The target was glutathione transferase from Bursaphelenchus.

Target sequence: MPSYELFYFNARGRGEVARMCFHFAGVPFKDSRIAHEEWRSVKGDTSKFPYGQMPSLLIDGKPLTESHAINRFVARVTNLDGGSDPVETAFLDQAYEVFRCFVDETYTFYITALGYAQGDKDQLYKEQFVPAVQKHFPKIIGLLKPNGFFGNKGPSYVDFYVAGYMESFLKQGFAEVNKFPPLVKHLTDVRNIPQLQEYLKNRPDTIS

Starting nanobody (VHH), numbered sequentially along the chain: EVQLVESGGGLVQAGGSLRLSCVASGISRSIKDMAWYRQPPGNERDWVATIFSSFIFYADSVKGRFTVSRDNAKNTLYLQMNSLEPEDTATYYCWDIDRDIWGQGTLVTVSS

Backbone model:
Amino acid sequence: MPSYELFYFNARGRGEVARMCFHFAGVPFKDSRIAHEEWRSVKGDTSKFPYGQMPSLLIDGKPLTESHAINRFVARVTNLDGGSDPVETAFLDQAYEVFRCFVDETYTFYITALGYAQGDKDQLYKEQFVPAVQKHFPKIIGLLKPNGFFGNKGPSYVDFYVAGYMESFLKQGFAEVNKFPPLVKHLTDVRNIPQLQEYLKNRPDTIS
Amino acid sequence: EVQLVESGGGLVQAGGSLRLSCVASGISRSIKDMAWYRQPPGNERDWVATIFSSFIFYADSVKGRFTVSRDNAKNTLYLQMNSLEPEDTATYYCWDIDRDIWGQGTLVTVSS
Repeated sequence: MPSYELFYFNARGRGEVARMCFHFAGVPFKDSRIAHEEWRSVKGDTSKFPYGQMPSLLIDGKPLTESHAINRFVARVTNLDGGSDPVETAFLDQAYEVFRCFVDETYTFYITALGYAQGDKDQLYKEQFVPAVQKHFPKIIGLLKPNGFFGNKGPSYVDFYVAGYMESFLKQGFAEVNKFPPLVKHLTDVRNIPQLQEYLKNRPDTIS
Repeated sequence: EVQLVESGGGLVQAGGSLRLSCVASGISRSIKDMAWYRQPPGNERDWVATIFSSFIFYADSVKGRFTVSRDNAKNTLYLQMNSLEPEDTATYYCWDIDRDIWGQGTLVTVSS
């Protein structure tokens, strides 16, 4: 079996889907959380960070980059991507991309709210985040299966993607998301997954 | 059969206070992730506050005036409402998020 080491910040962000997939499936990996003050000094190590960016997943020491590529790879090797059914895999990929469109559309607000970029946070909230929530969340909700997850048989990597961001939105007080109870319930259902309980108990408590 | 029953609503003058209770019955495990929503007359149900894991979140319109608490021994969620204004007039509902069960609501009327 390959060895896995994931490098990312001490945050859910773009690293959490892979972490939750590994923990759900009981696949061993090293969760290497880099402090922000350390990142500048280590980002030049191209054996780990070929483009000076995180997340980076070392697979037997070889770095795979791009969070969305990492998430899809980890979902495949943990059987959280629809398995051998290419139609289910395609519809999970669609659900992932619907939410990704929302995340990308709102990213300027999100990094401004976290203090990583300059900007008018309140204006971006009203003019970017709120309209995007109203536009996208009904579509995302419509993709939930009767079992309360995005996967036909239960949890998938899409569930970890949506829940991870929803948790961060709630912790940061982005109140508009509370106008959509089905996604608040979905977050609760993901956090109640038995296979994740030990990880969630021991996971660092972060705002993002 | 799990049920949520809100109480403590009523008529109050602007600037006054009320404490709402939401009692869960018929449950085998304590309440956990819970929320308060309200529905003003003739309007959509609107979010008030959520207690989620160890975190409590408030809508901006109530922040600093309302306080949520939970008593797991009594399976009761509370909403302490201070400095009430006419705009707070609504039917208040509790939501057990884990069980996806809503209470019947309790009416709060704030007069000028």

All structures and binding outcomes described here were computed, and none came from measurement.

## Trial 1

T50D+F57Y+W95L+D100E was applied to the starting design, the first lead. Binder T50 had grazed target N178, F57 had rested on target L170 and K171, W95 had covered target P181, V184 and K185, and D100 had also met that lysine. The variant underperformed heavily in silico. It had no reliable pose; shrinking W95 may have removed important packing, but the four swaps could not be separated.

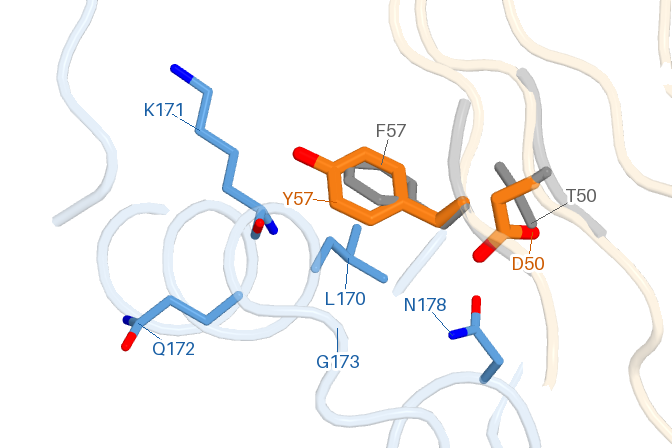
F57Y and T50D overlaid on the earlier pose near target L170, K171 and N178, with old side chains gray, new ones orange and target residues blue. These views use one predicted model apiece and draw its polar contacts as dashes; the text follows the consensus of the predictions, so the two can differ.

## Trial 2

F52L changed a CDR2 phenylalanine that had lain against target L187, T188 and R191. This swap was predicted to boost binding and gave the new lead. L52 only brushed target L170, L187 and T188, and binder D98 lost its packing against target T188. These lighter contacts did not explain the gain, although leucine may have fitted more easily than a rigid ring.

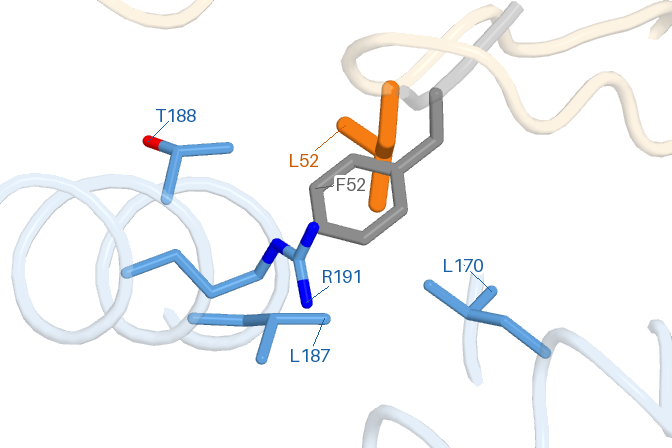
F52L beside target L170, L187, T188 and R191.

## Trial 3

D98K reversed the charge of a CDR3 residue that had hydrogen-bonded to target N192. In silico, it underperformed the current lead. K98 made only glancing contact with target K185 and N192. Loss of the hydrogen bond, together with a positive charge near the target lysine, probably accounted for the decline.

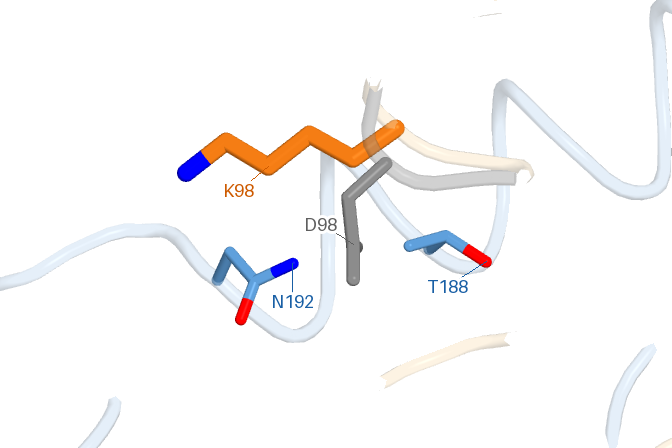
D98K with target T188 and N192.

## Trial 4

S54D+F57N altered two CDR2 positions: S54 had lacked a stable contact, and F57 had leaned on target L170 and K171. The pair outperformed the current lead in silico and was carried forward. D54 formed a salt bridge with target R191, though it also approached the like-charged target E167, and N57 hydrogen-bonded to the backbone of target L170. Binder F55 gained target L170 and left target D205. Either new polar interaction could have supplied the benefit.

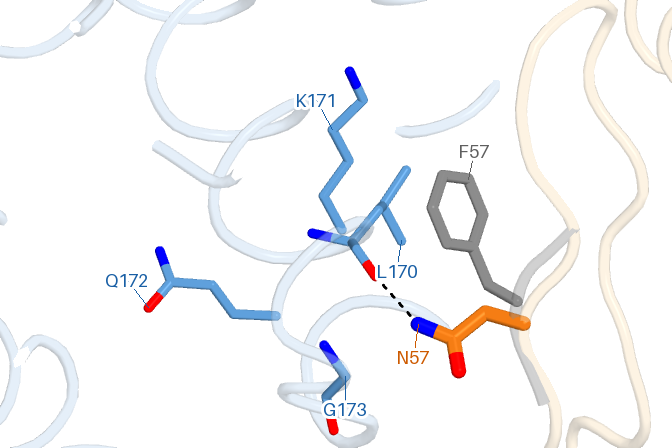
F57N alongside target L170, K171, Q172 and G173.

## Trial 5

W95P+I97H replaced two CDR3 residues that together had spanned target P181, V184, K185 and T188. The swaps were predicted to diminish binding sharply, and the lead was unchanged. The complex could not be modelled with confidence. Proline may have distorted the loop while removing the indole, and histidine may have been too polar for this helical surface.

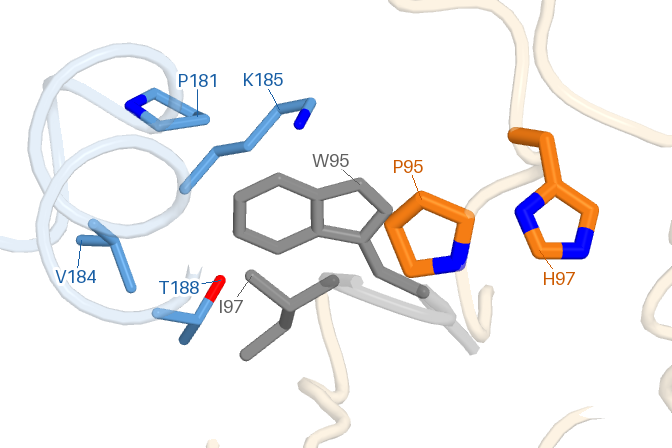
W95P and I97H superimposed on the earlier pose, facing target P181, V184, K185 and T188.

## Trial 6

In F55W+D100Q, the old CDR2 phenylalanine had contacted target L170 and K171, and the CDR3 aspartate had touched target K185. This variant underperformed the current lead in silico. W55 additionally reached target E167 and R191, while Q100 stayed against target K185. Binder T50 and L52 gained contacts, but D54 lost its salt bridge and framework Y37 lost its hydrogen bond to the backbone of target N178. The larger ring may have displaced its neighbours, though removing the charge near the target lysine could also have mattered.

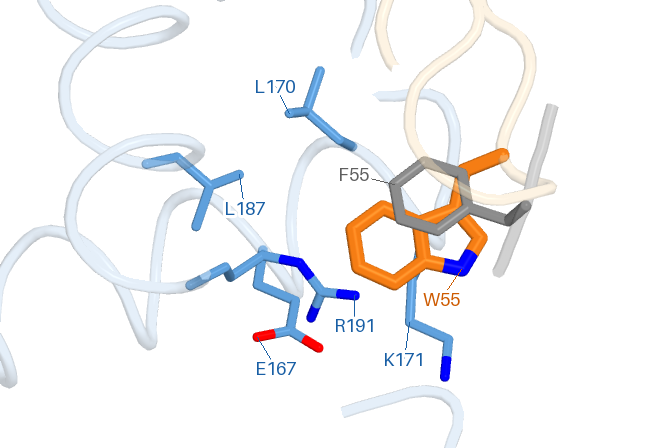
F55W among target E167, L170, K171, L187 and R191.

## Trial 7

D33S+F55V+N57L+I97W involved all three CDRs. D33 had sat against target T188, F55 against target L170 and K171, and I97 against target V184, K185 and T188; N57 had bonded to the target L170 backbone. The combination fell far short of the current lead in silico. No dependable pose emerged. Leucine could not have supplied the side-chain hydrogen bond of N57, and tryptophan was plausibly too bulky at binder position 97.

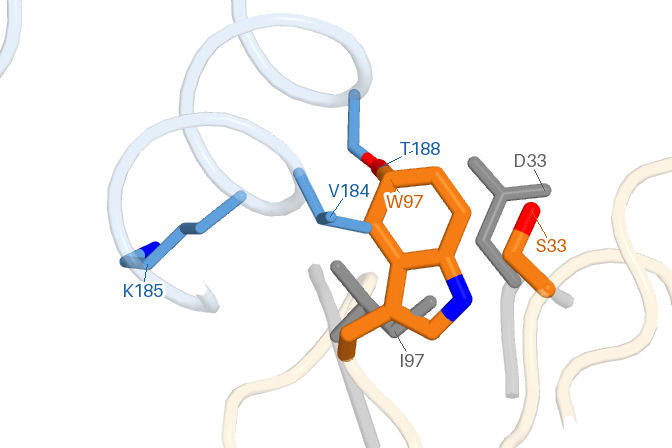
I97W and D33S near target V184, K185 and T188.

## Trial 8

Next came D33V+L52S+D54S+I97R. D33 had met target T188, L52 had skimmed target L187, T188 and R191, D54 had paired with that arginine, and I97 had covered target V184, K185 and T188. The set was predicted to diminish binding greatly and was dropped. Its placement was uncertain, so new contacts could not be assigned. Repulsion between R97 and target K185 was one possible cause, and lost hydrophobic surface was another.

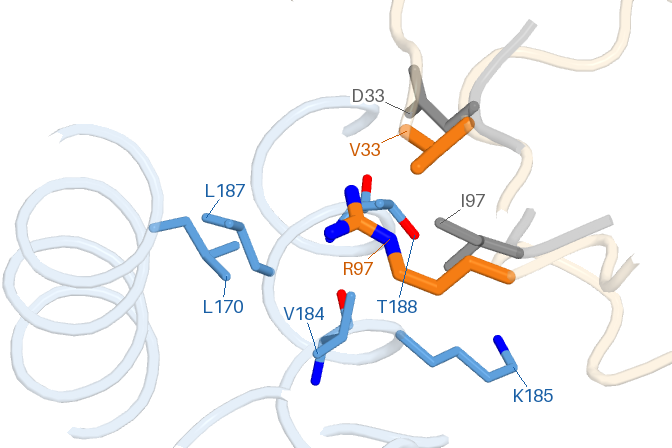
I97R and D33V laid over the earlier pose near target V184, K185, L187 and T188.

## Trial 9

T50Q+F55R+N57R+I97F changed three CDR2 residues and one in CDR3. T50 had lightly touched target N178, F55 and N57 had engaged the target L170–K171 segment, and I97 had rested on target V184, K185 and T188. The variant underperformed the current lead by a wide margin in silico. Modelling gave no trustworthy arrangement. Two arginines near target K171 may have been repelled, or the ring of F97 may have crowded the helix.

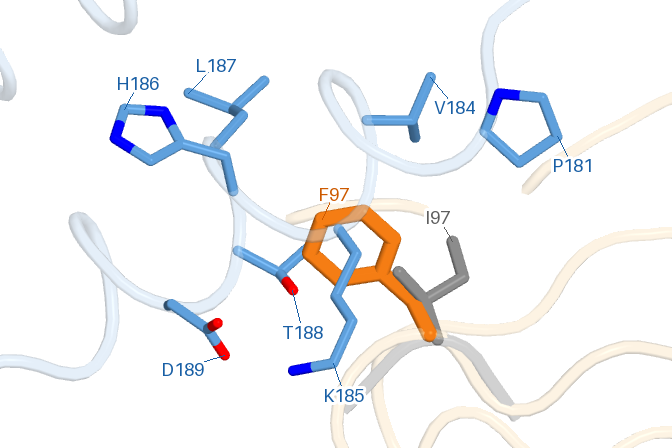
I97F placed on the earlier pose, with target residues including P181, V184, K185 and T188.

## Trial 10

F55Q+D98N introduced two amides where F55 had lain on target L170 and K171 and D98 had hydrogen-bonded to target T188 and N192. The pair was predicted to diminish binding and was not kept. Q55 retained only target K171, N98 merely grazed target K185, T188 and N192, and the salt bridge of binder D54 disappeared. Reduced hydrophobic cover and lost hydrogen bonds were both plausible causes.

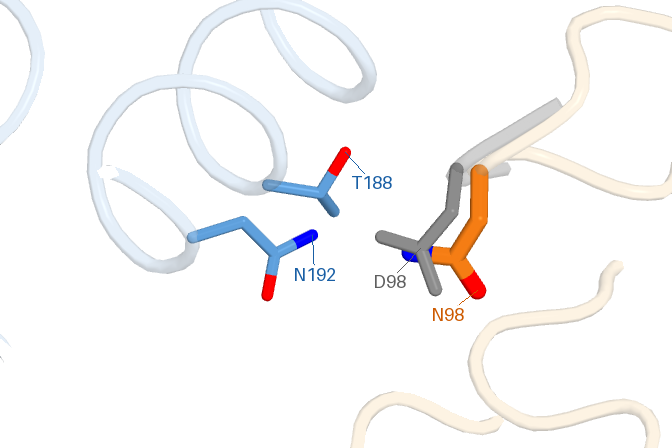
D98N next to target T188 and N192.

## Trial 11

K32T+L52D+W95Q+D100Q followed. K32 had hydrogen-bonded to target N192, L52 had brushed target L187, T188 and R191, W95 had covered target P181, V184 and K185, and D100 had adjoined that lysine. In silico, the variant severely underperformed the current lead. It could not be positioned reliably. Polar side chains at binder positions 52 and 95 probably suited the largely nonpolar surface poorly, although neither was tested alone.

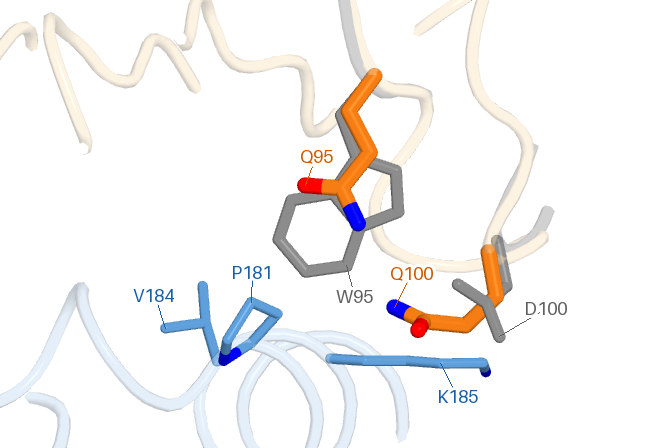
W95Q and D100Q mapped onto the earlier pose beside target P181, V184 and K185.

## Trial 12

S28T+K32Q+S53G+F55I modified CDR1 and CDR2. S28 had made no lasting contact, K32 and S53 had hydrogen-bonded to target N192 and R191, respectively, and F55 had rested on target L170 and K171. Together the swaps were predicted to boost binding, and all four entered the current lead.

T28 and Q32 had no stable partners, G53 only skimmed target R191, and I55 preserved the phenylalanine's contacts. Binder T50 and N57 gained hydrogen bonds to target N178, and L52 settled against target R191. Meanwhile, D54 lost both its salt bridge and its proximity to target E167, and binder W102 left target P181. A small shift toward target N178 may have outweighed the lost contacts, and the salt bridge appeared dispensable. No single swap could be credited.

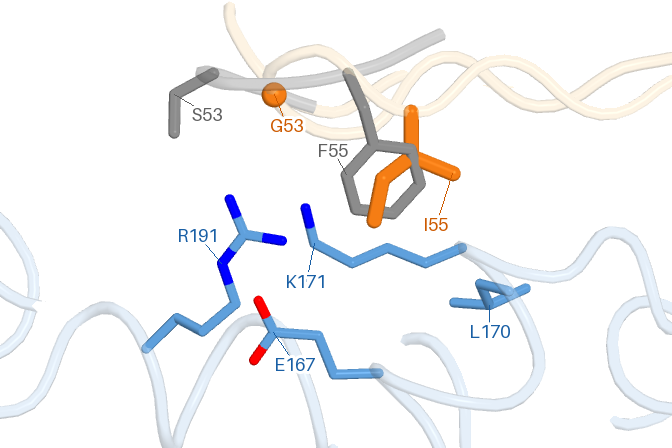
F55I and S53G with target E167, L170, K171 and R191.

## Trial 13

T50L+L52F+N57S+I97Y included a return to phenylalanine at binder position 52. T50 and N57 had bonded to target N178, N57 also to the target L170 backbone, and L52 and I97 had lined the target helix from V184 to R191. The variant markedly underperformed the current lead in silico. L50 touched target N178 without a hydrogen bond, while S57 bonded to that residue but not to the L170 backbone. F52 added target L170 and V184, Y97 kept the isoleucine's partners, and binder D33 left target T188. The added aromatic bulk apparently did not compensate for the missing hydrogen bonds and may itself have been unfavorable.

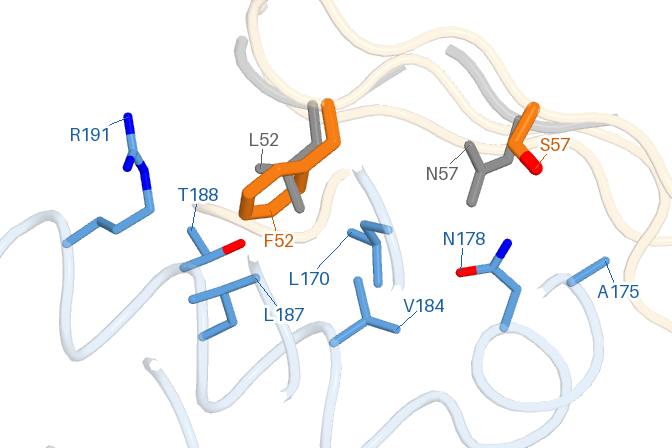
L52F and N57S near target L170, N178, V184, L187, T188 and R191.

## Trial 14

D33V+L52V placed valines where D33 had met target T188 and L52 had nestled against target L187, T188 and R191. The swaps were predicted to diminish binding substantially, so the lead stood. V33 still contacted target T188, but V52 only grazed target L170 and V184. Binder Y37 lost target N178 and P181, and W95 lost target K185. Valine may have been too short to replace leucine, though removal of the aspartate could have contributed.

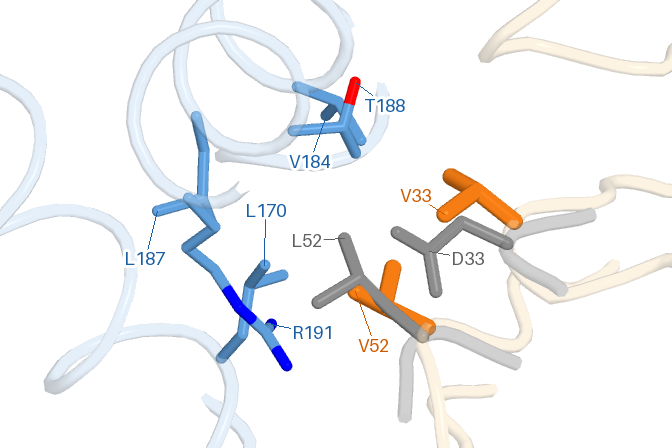
L52V and D33V facing target L170, V184, L187, T188 and R191.

## Trial 15

Before Y58M+I97E, the CDR2 tyrosine had scarcely reached target A175, while the isoleucine had lain across target V184, K185 and T188. The result underperformed the current lead in silico. M58 remained marginal, and E97 exchanged the packing for a hydrogen bond to target T188. Binder D33 also bonded to that threonine, and N57 and D98 gained packing. Losing the nonpolar contact of I97 probably cost more than these additions returned.

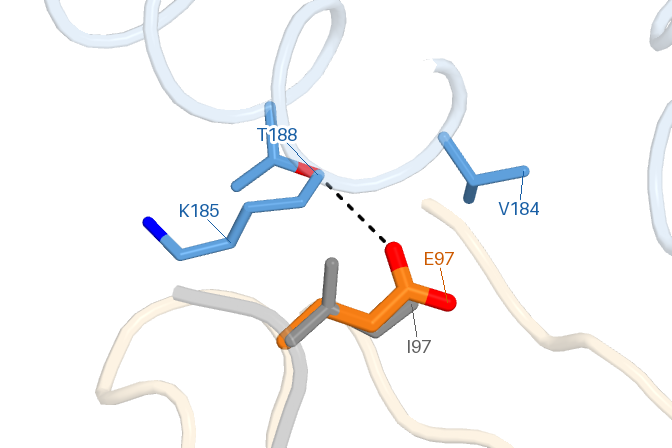
I97E beside target V184, K185 and T188.

## Trial 16

L52K+N57Y replaced the leucine adjoining target L187, T188 and R191 and the asparagine linking target N178 with the target L170 backbone. Relative to the current lead, this was predicted to diminish binding steeply. No credible pose was obtained. Lysine would have put a positive charge near target R191, and tyrosine was probably too long to reproduce the asparagine's bonds.

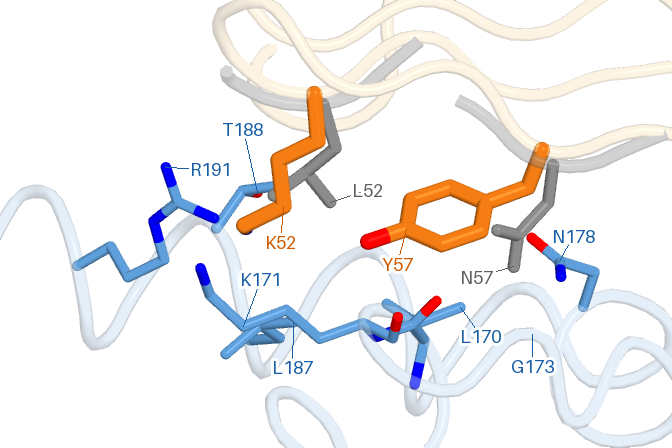
N57Y and L52K overlaid on the earlier pose near target L170, N178, L187 and R191.

## Trial 17

T50N+W95Y changed the threonine bonded to target N178 and the tryptophan covering target P181, V184 and K185. The pair underperformed in silico and was not retained. N50 kept the hydrogen bond, whereas Y95 only brushed target K185. Binder D33, L52 and I97 gained contacts, but Y37 lost target N178 and P181, and L52 lost target R191. The smaller ring seemed the likelier cause, although it was not isolated.

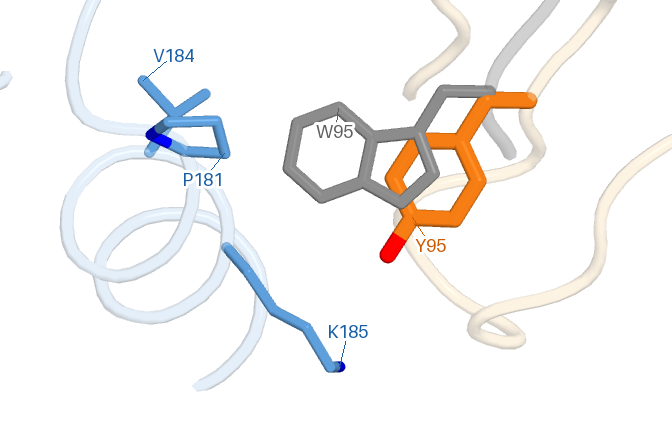
W95Y with target P181, V184 and K185.

## Final design and target preferences

The best design came from trial 12 and carried S28T+K32Q+F52L+S53G+S54D+F55I+F57N. It far outperformed the starting nanobody in silico, and its interface was modelled with confidence.

Final sequence: EVQLVESGGGLVQAGGSLRLSCVASGITRSIQDMAWYRQPPGNERDWVATILGDIINYADSVKGRFTVSRDNAKNTLYLQMNSLEPEDTATYYCWDIDRDIWGQGTLVTVSS

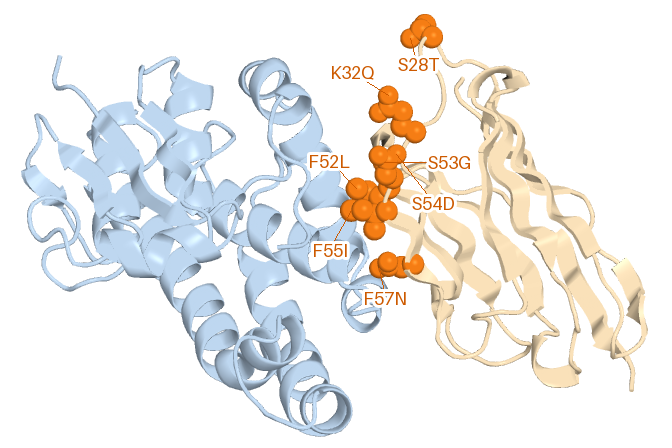
The whole final complex, with the target pale blue, the binder pale orange and side chains that differ from the start as orange spheres.

The predictions favored closely fitted nonpolar side chains against a mostly helical site. Binder W95 and I97 covered target P181, V184, K185 and T188; binder L52 met target L187, T188 and R191; and binder I55 lay on target L170 and K171. Every variant that changed W95 or I97 underperformed in silico, though always with other swaps present. Leucine's advantage over phenylalanine at position 52 was seen in isolation.

Around this core, the models favored compact hydrogen-bonding residues: binder T50 and N57 for target N178, N57 also for the target L170 backbone, and D98 for target N192. Binder D33 and D100 added contacts with target T188 and K185, respectively. The framework contributed too, with Y37 engaging target N178 and P181 and W47 resting on target A175, N178 and K179.

The predictions argued directly against lysine at binder position 98. Less certainly, because the swaps came in groups, they disfavored smaller residues at 95, charged or aromatic residues at 97, short or charged residues at 52, tryptophan or polar residues at 55, and replacing the asparagine at 57. Extra contacts alone did not reliably boost predicted binding.